# Changing an antibody's grip on a DUF7662 domain

Target, a DUF7662 domain-containing protein from Bacillaceae: MPKISVYLPLSHYLEQQVSAGKSLVKLSFNEIENLIKGELPPTARNNRNWWANSYNEKSRQCSAWLDYNWIKEDVKLKEEYVVFRYKT

Starting antibody Fv: VH: QVQLVQSGAEMKKPGSSVKVSCKASGGDFSTKAIDWVRQAPGQGLEWMGGILPIDDTTKYAEKFQGRLTITADRATNTAYMELSSLRFEDTAIYYCARTKRSFDFDYVFHYWGQGTLVTVSS VL: DIVMTQSPLSLPVTPGEPASISCRSNQSLLNDDGYNALNWYLQRPGQSPQVLIYFLSFRAPGVPDRFSGSGSGTDFTLKISRVEAEDVGVYYCMQSLQEPVTFGPGTKVDIK

The site combines the target's N-terminal loop with helical residues including Leu8, Pro9, His12, Glu15 and Asp67. The light chain covers the largely nonpolar stretch from target Ile4 to His12. Heavy Lys32 and Lys100 form salt bridges with target Asp67 and Glu15, respectively, while heavy Phe103 rests against target Tyr55 and Arg60.

Every structure and outcome here is computed, and none is measured. Numbering runs sequentially along each chain. Each mutant is made from, and compared with, the baseline: the best design so far.

## Heavy Phe105Tyr

Would this change strengthen the antibody's grip?

Prediction: No, binding stays roughly where it is, and so does the baseline. In CDR-H3, Phe105 only grazes target Pro2 and Lys3, whereas tyrosine makes a backbone-to-backbone hydrogen bond with Lys3. Heavy Arg101 and Ser102 gain polar contacts, but light Tyr35 loses its bond to the target Val6 backbone, so the effects may cancel.

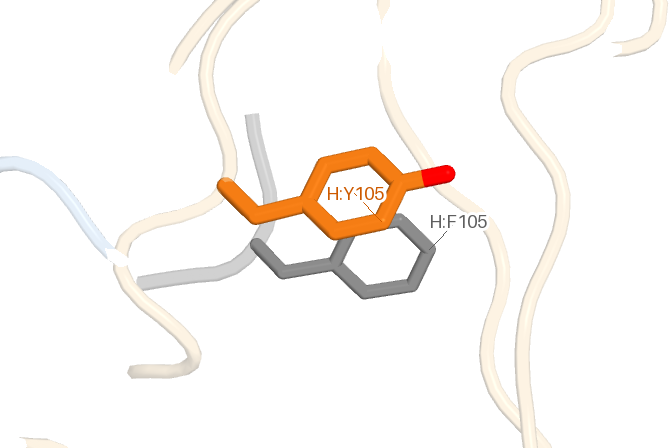
Heavy Phe105Tyr, old side chain gray and new orange; target residues, blue in other close-ups, are too distant to appear. Throughout, dashed lines are the polar contacts of just the one model drawn; the discussion ignores those that don't recur across predictions.

## Heavy His110Lys + light Phe58Leu

Does this pair improve recognition of the target?

Prediction: No, recognition worsens sharply, and no reliable complex emerges. Heavy His110 has only marginal contact with target Glu15, while light Phe58, in CDR-L2, covers target Leu8, Pro9 and His12. Losing that broad ring is a plausible cause, though neither change is tested alone.

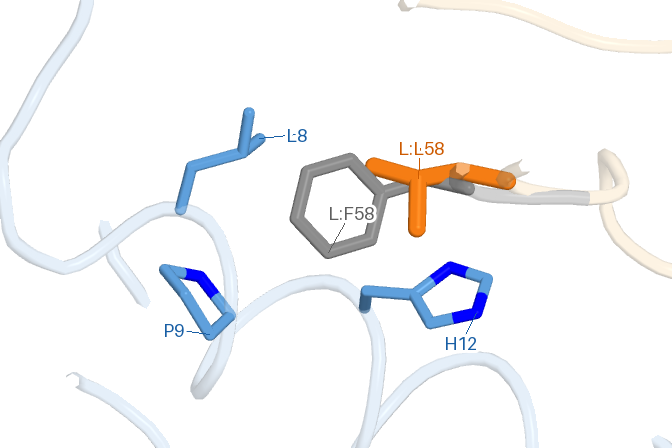
Light Phe58Leu beside target Leu8, Pro9 and His12.

## Heavy Arg101Gln + Phe103Glu + light Pro61Tyr + Ser96Tyr

What happens to affinity with these changes?

Prediction: It falls steeply, and the binding position becomes uncertain. In the baseline, heavy Phe103 lies against target Tyr55 and Arg60, and light Pro61 against Glu15; the other two residues scarcely reach the target. Losing a ring and adding negative charge near target Asp67 could both hurt, but the causes cannot be separated.

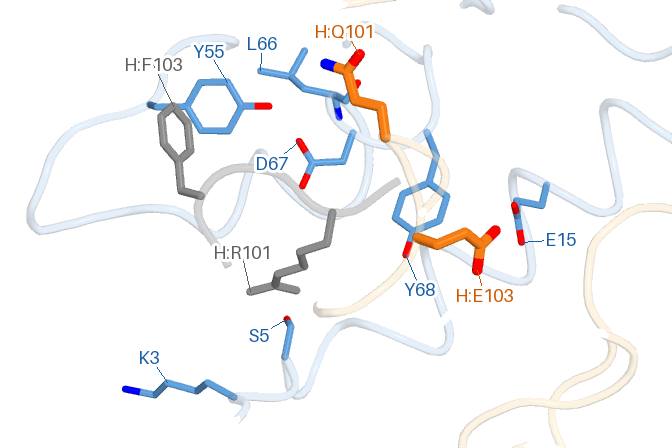
Heavy Arg101Gln and Phe103Glu, overlaid on the earlier pose, with target Lys3, Tyr55, Asp67 and Tyr68.

## Heavy Phe103Trp + Phe105Leu + light Tyr35Thr + Phe58Leu

Is this set harmful or helpful to the complex?

Prediction: Very harmful, leaving no dependable pose. Heavy Phe103, against target Tyr55 and Arg60, grows, and the peripheral Phe105 shrinks. Light Tyr35 and Phe58 give up the rings that cover target Ile4, Leu8, Pro9 and His12, which probably strips too much from this nonpolar patch.

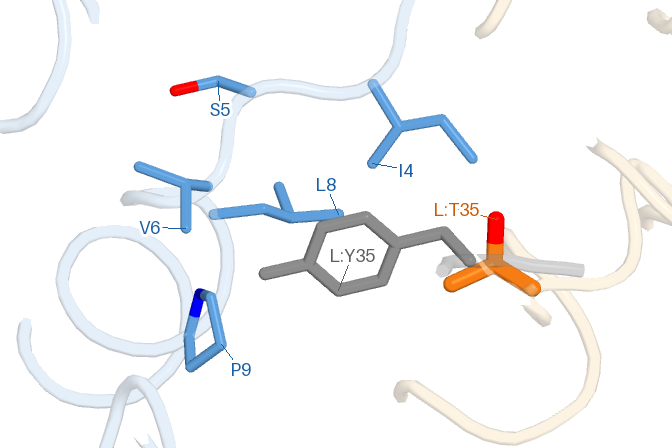
Light Tyr35Thr near target Ile4, Val6 and Pro9.

## Light Asp33Ile

Should I worry that this change might wreck binding?

Prediction: No, it should enhance it, and this mutant becomes the baseline. In CDR-L1, Asp33 sits against target Val6; isoleucine reaches both Val6 and Ile4. A branched hydrocarbon likely suits these greasy neighbors better than a carboxylate. Heavy Ser102 also gains a hydrogen bond to target Tyr55, and light Gln98 meets target Met1.

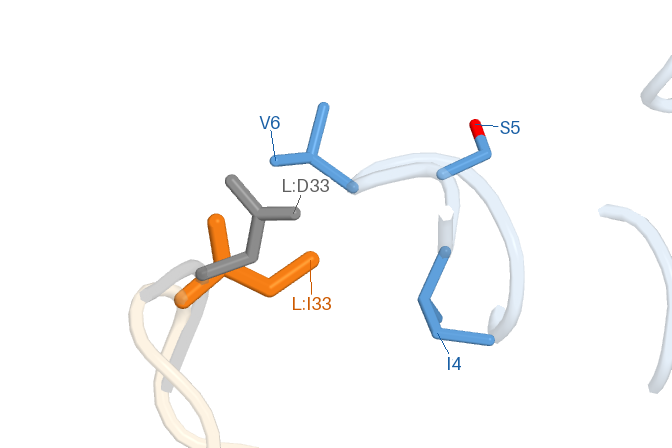
Light Asp33Ile with target Ile4, Ser5 and Val6.

## Light Phe55Tyr

Gain, loss or no change from this added hydroxyl?

Prediction: Gain, and the change carries forward. Either ring contacts target Ile4 and Leu8, and neighboring light Tyr54 now settles against Leu8 too. The hydroxyl shows no bond to the target, so the benefit may come from subtly better packing.

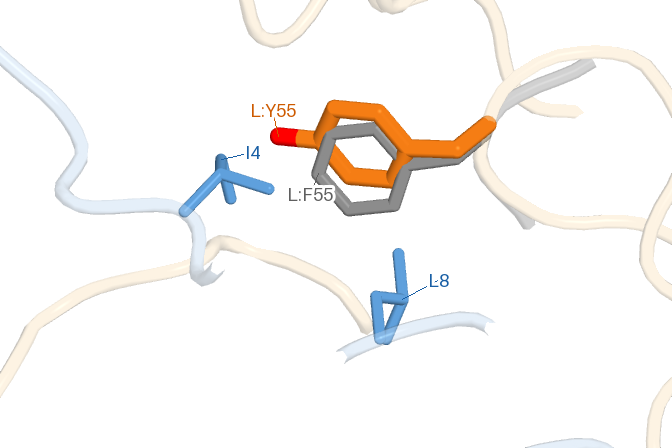
Light Phe55Tyr with target Ile4 and Leu8.

## Heavy Arg101Ser + Asp106Gly + Tyr107Ile + light Tyr35Phe

Would these changes tighten the hold on the target?

Prediction: No, they weaken it greatly, and the baseline stands. Heavy Ser101 keeps only a faint contact with target Asp67, Gly106 stays peripheral, and Ile107 still meets target Pro2. Light Phe35 retains its packing but loses the bond to the target Val6 backbone. Heavy Phe103 also leaves target Arg60, suggesting that CDR-H3 shifts.

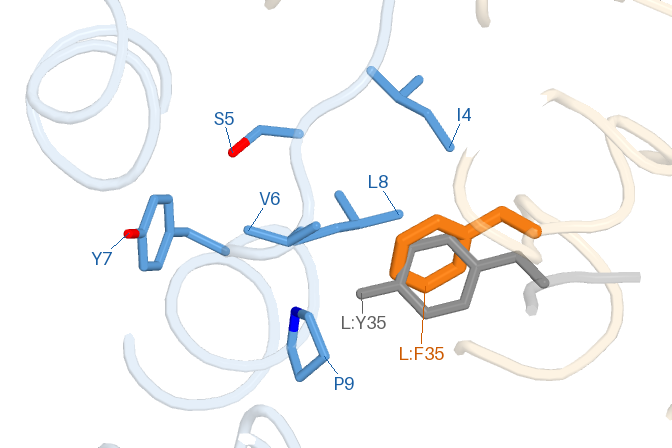
Light Tyr35Phe beside target Ile4 through Pro9.

## Heavy Lys100Asp + Tyr107Val

Does this combination confer better recognition?

Prediction: No, recognition is far worse, with no trustworthy pose. Heavy Lys100 pairs with target Glu15 and lies along Tyr68, so aspartate would probably turn attraction into repulsion. Valine also removes the ring against target Pro2, which may add to the loss.

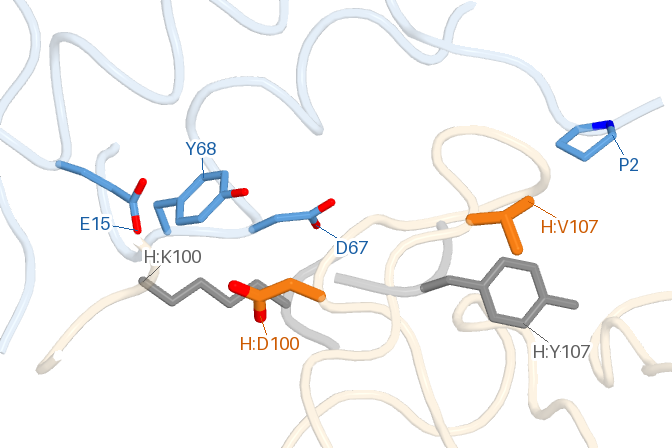
Heavy Lys100Asp and Tyr107Val with target Pro2, Glu15, Asp67 and Tyr68.

## Heavy Ser102Thr + light Tyr35Phe + Phe58Trp + Ser96Asn

How does affinity respond to this group?

Prediction: It falls, so none is kept. Heavy Thr102 preserves the bonds to target Tyr55 and Asp67, light Trp58 covers the same residues as phenylalanine, and light Asn96 stays marginal. Light Phe35 loses target Val6, and light Arg59 its backbone bond to target His12. The bulkier tryptophan may nudge CDR-L2, though nothing isolates it.

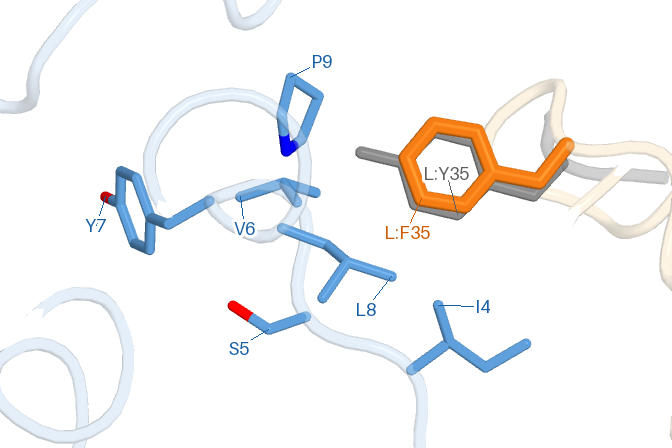
Light Tyr35Phe near target Ile4, Val6, Leu8 and Pro9.

## Heavy Tyr107His + light Tyr55Phe

Is this pair harmful or helpful?

Prediction: Strongly harmful. Heavy His107 still meets target Pro2, and light Phe55 still meets target Ile4 and Leu8. However, light Tyr54 leaves target Leu8, and light Tyr35 loses its bond to the Val6 backbone. Reversing the earlier gain at light 55 probably contributes, and the smaller, more polar histidine may too.

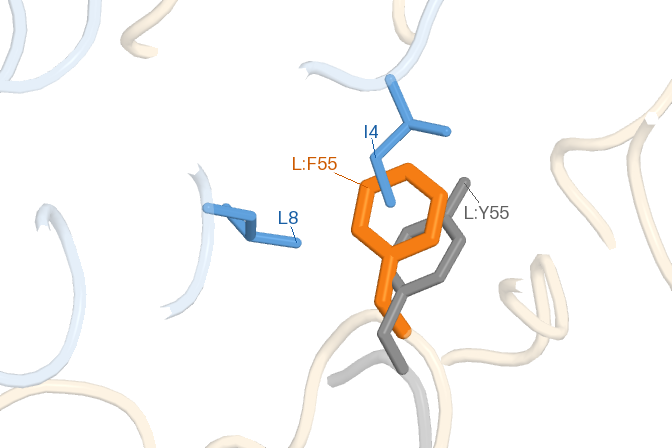
Light Tyr55Phe with target Ile4 and Leu8.

## Light Asn31Met

Is there reason to fear for binding here?

Prediction: Yes, binding worsens, and the change is dropped. Methionine packs against target Ile4, which asparagine only brushes, and light Leu97 gains target Met1. But light Gln98 and Glu99 lose Met1, and light Tyr54 loses target Leu8. The longer side chain may displace the target's N-terminus.

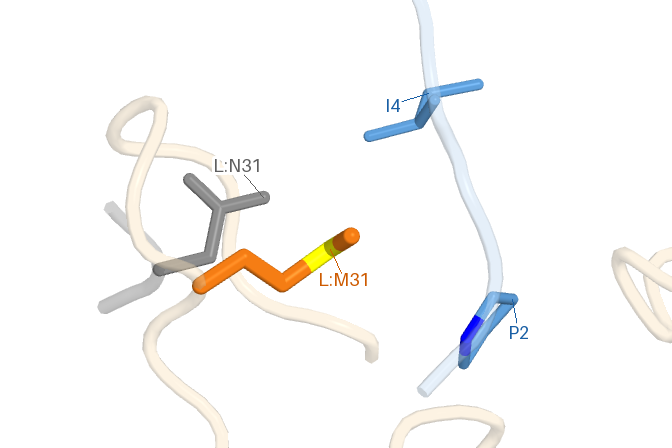
Light Asn31Met near target Pro2 and Ile4.

## Heavy His110Arg + light Leu97Tyr

Gain, loss or no change from these two?

Prediction: Gain, giving a new baseline. Heavy Arg110 turns a marginal contact with target Glu15 into a salt bridge, and light Tyr97, in CDR-L3, lies against target Met1, which leucine hardly reaches. Light Tyr54 switches its hydrogen bond from target Glu15 to His12, while heavy Ser102 and light Arg59 lose bonds. Charge pairing and added packing could each help.

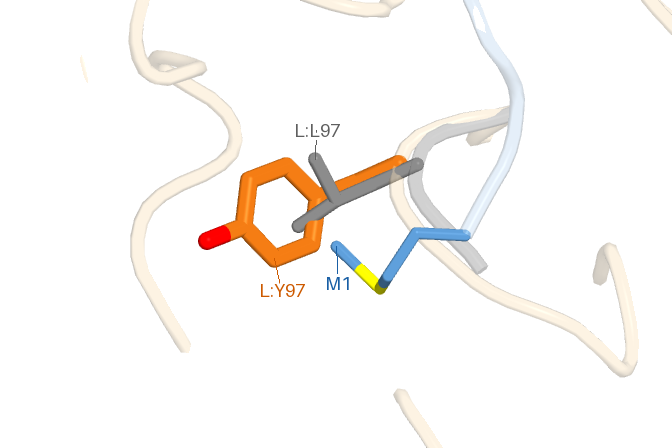
Light Leu97Tyr with target Met1.

## Heavy Phe103Tyr + Asp104Glu + light Asn31Ser + Tyr35Phe

Would this set strengthen the grip?

Prediction: Yes, and all four changes join the baseline. Heavy Tyr103 keeps target Tyr55 and Arg60, while heavy Glu104 and light Ser31 stay peripheral. Light Phe35 keeps its packing without the bond to target Val6. The gain may be indirect: heavy Arg101 now bonds to target Ser63 and lies against Tyr68, and heavy Ser102 regains its bond to target Tyr55.

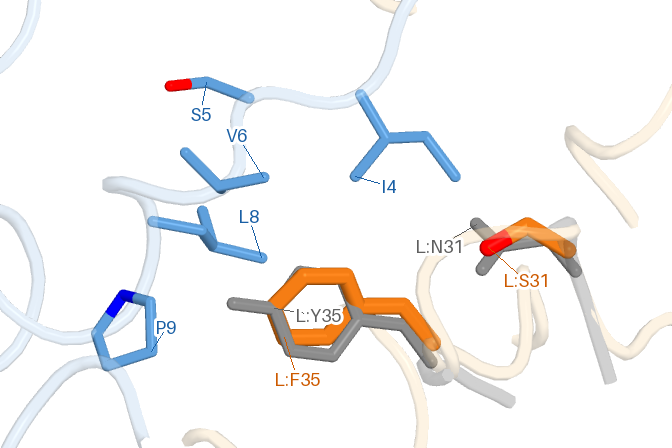
Light Tyr35Phe and Asn31Ser with target Ile4, Val6, Leu8 and Pro9.

## Heavy Arg101Ser + Tyr103Phe + light Ile33Asp + Phe58Trp

Does recognition improve with these changes?

Prediction: No, it worsens greatly, and the baseline remains. Heavy Ser101 gives up arginine's salt bridge to target Asp67, bond to Ser63 and packing on Tyr68. Light Asp33 only skims target Ile4 and Val6. These losses are the likeliest causes, since heavy Phe103 and light Trp58 keep their partners, although light Phe35 and Tyr54 also leave target Leu8.

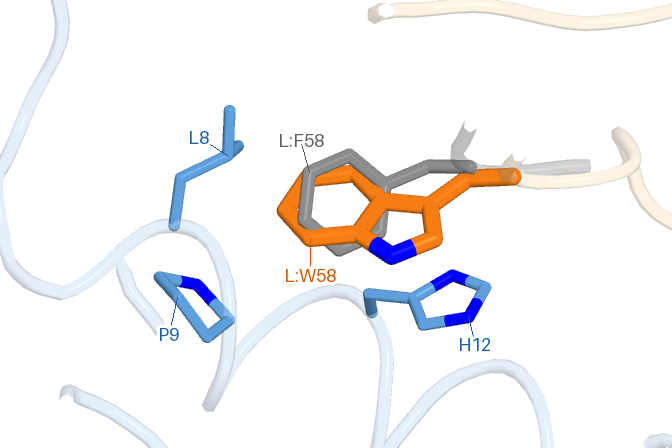
Light Phe58Trp with target Leu8, Pro9 and His12.

## Heavy Arg110Asp

What happens to affinity when this charge is reversed?

Prediction: It drops steeply, and the change is discarded. The salt bridge to target Glu15 disappears, and aspartate finds no stable partner, probably because the two acids repel. Heavy Lys32 also trades its salt bridge with target Asp67 for a bond to that residue's backbone.

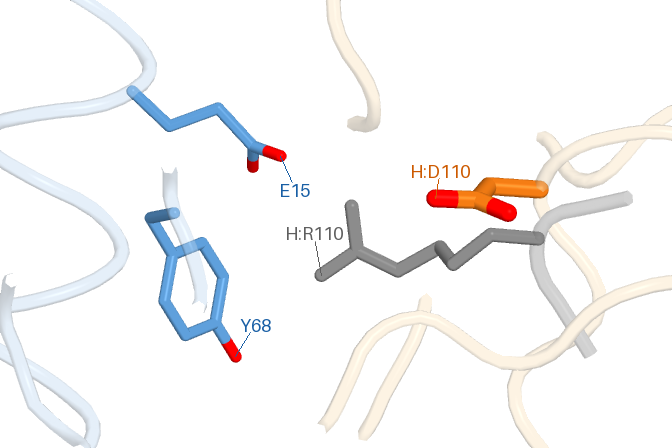
Heavy Arg110Asp near target Glu15 and Tyr68.

## The best design

The best design carries heavy Phe103Tyr + Asp104Glu + His110Arg and light Asn31Ser + Asp33Ile + Tyr35Phe + Phe55Tyr + Leu97Tyr. It is predicted to bind far better than the start, with a confidently modelled interface.

Its sequence: VH: QVQLVQSGAEMKKPGSSVKVSCKASGGDFSTKAIDWVRQAPGQGLEWMGGILPIDDTTKYAEKFQGRLTITADRATNTAYMELSSLRFEDTAIYYCARTKRSYEFDYVFRYWGQGTLVTVSS VL: DIVMTQSPLSLPVTPGEPASISCRSNQSLLSDIGFNALNWYLQRPGQSPQVLIYYLSFRAPGVPDRFSGSGSGTDFTLKISRVEAEDVGVYYCMQSYQEPVTFGPGTKVDIK

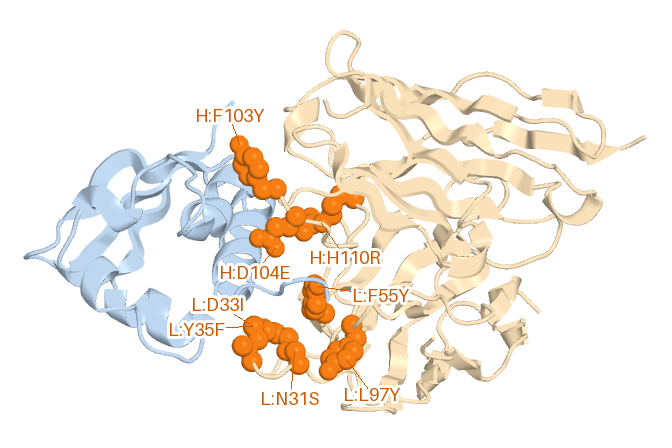
The whole final complex, target pale blue and antibody pale orange, with side chains that differ from the start as orange spheres.

## What this target wants

The predictions favor positive charge facing the target's acids: heavy Lys100 and Arg110 at Glu15, and heavy Lys32 and Arg101 at Asp67. Heavy 102 supplies a small hydroxyl side chain for target Asp67 and Tyr55, and heavy 103 an aromatic ring for target Tyr55 and Arg60.

Over target Ile4, Val6, Leu8 and Pro9, they favor nonpolar cover: isoleucine at light 33, tyrosine at light 55, and rings at light 35 and 58. The hydroxyl at light 35 appears dispensable. Tyrosines at light 97 and heavy 107 cover target Met1 and Pro2.

The predictions argue against acids at heavy 100, heavy 110 or light 33, and against methionine at light 31. Every mutant replacing heavy Arg101, heavy Tyr107 or light Phe58 also fares worse, but always alongside other changes, so keeping those residues is a more tentative lesson.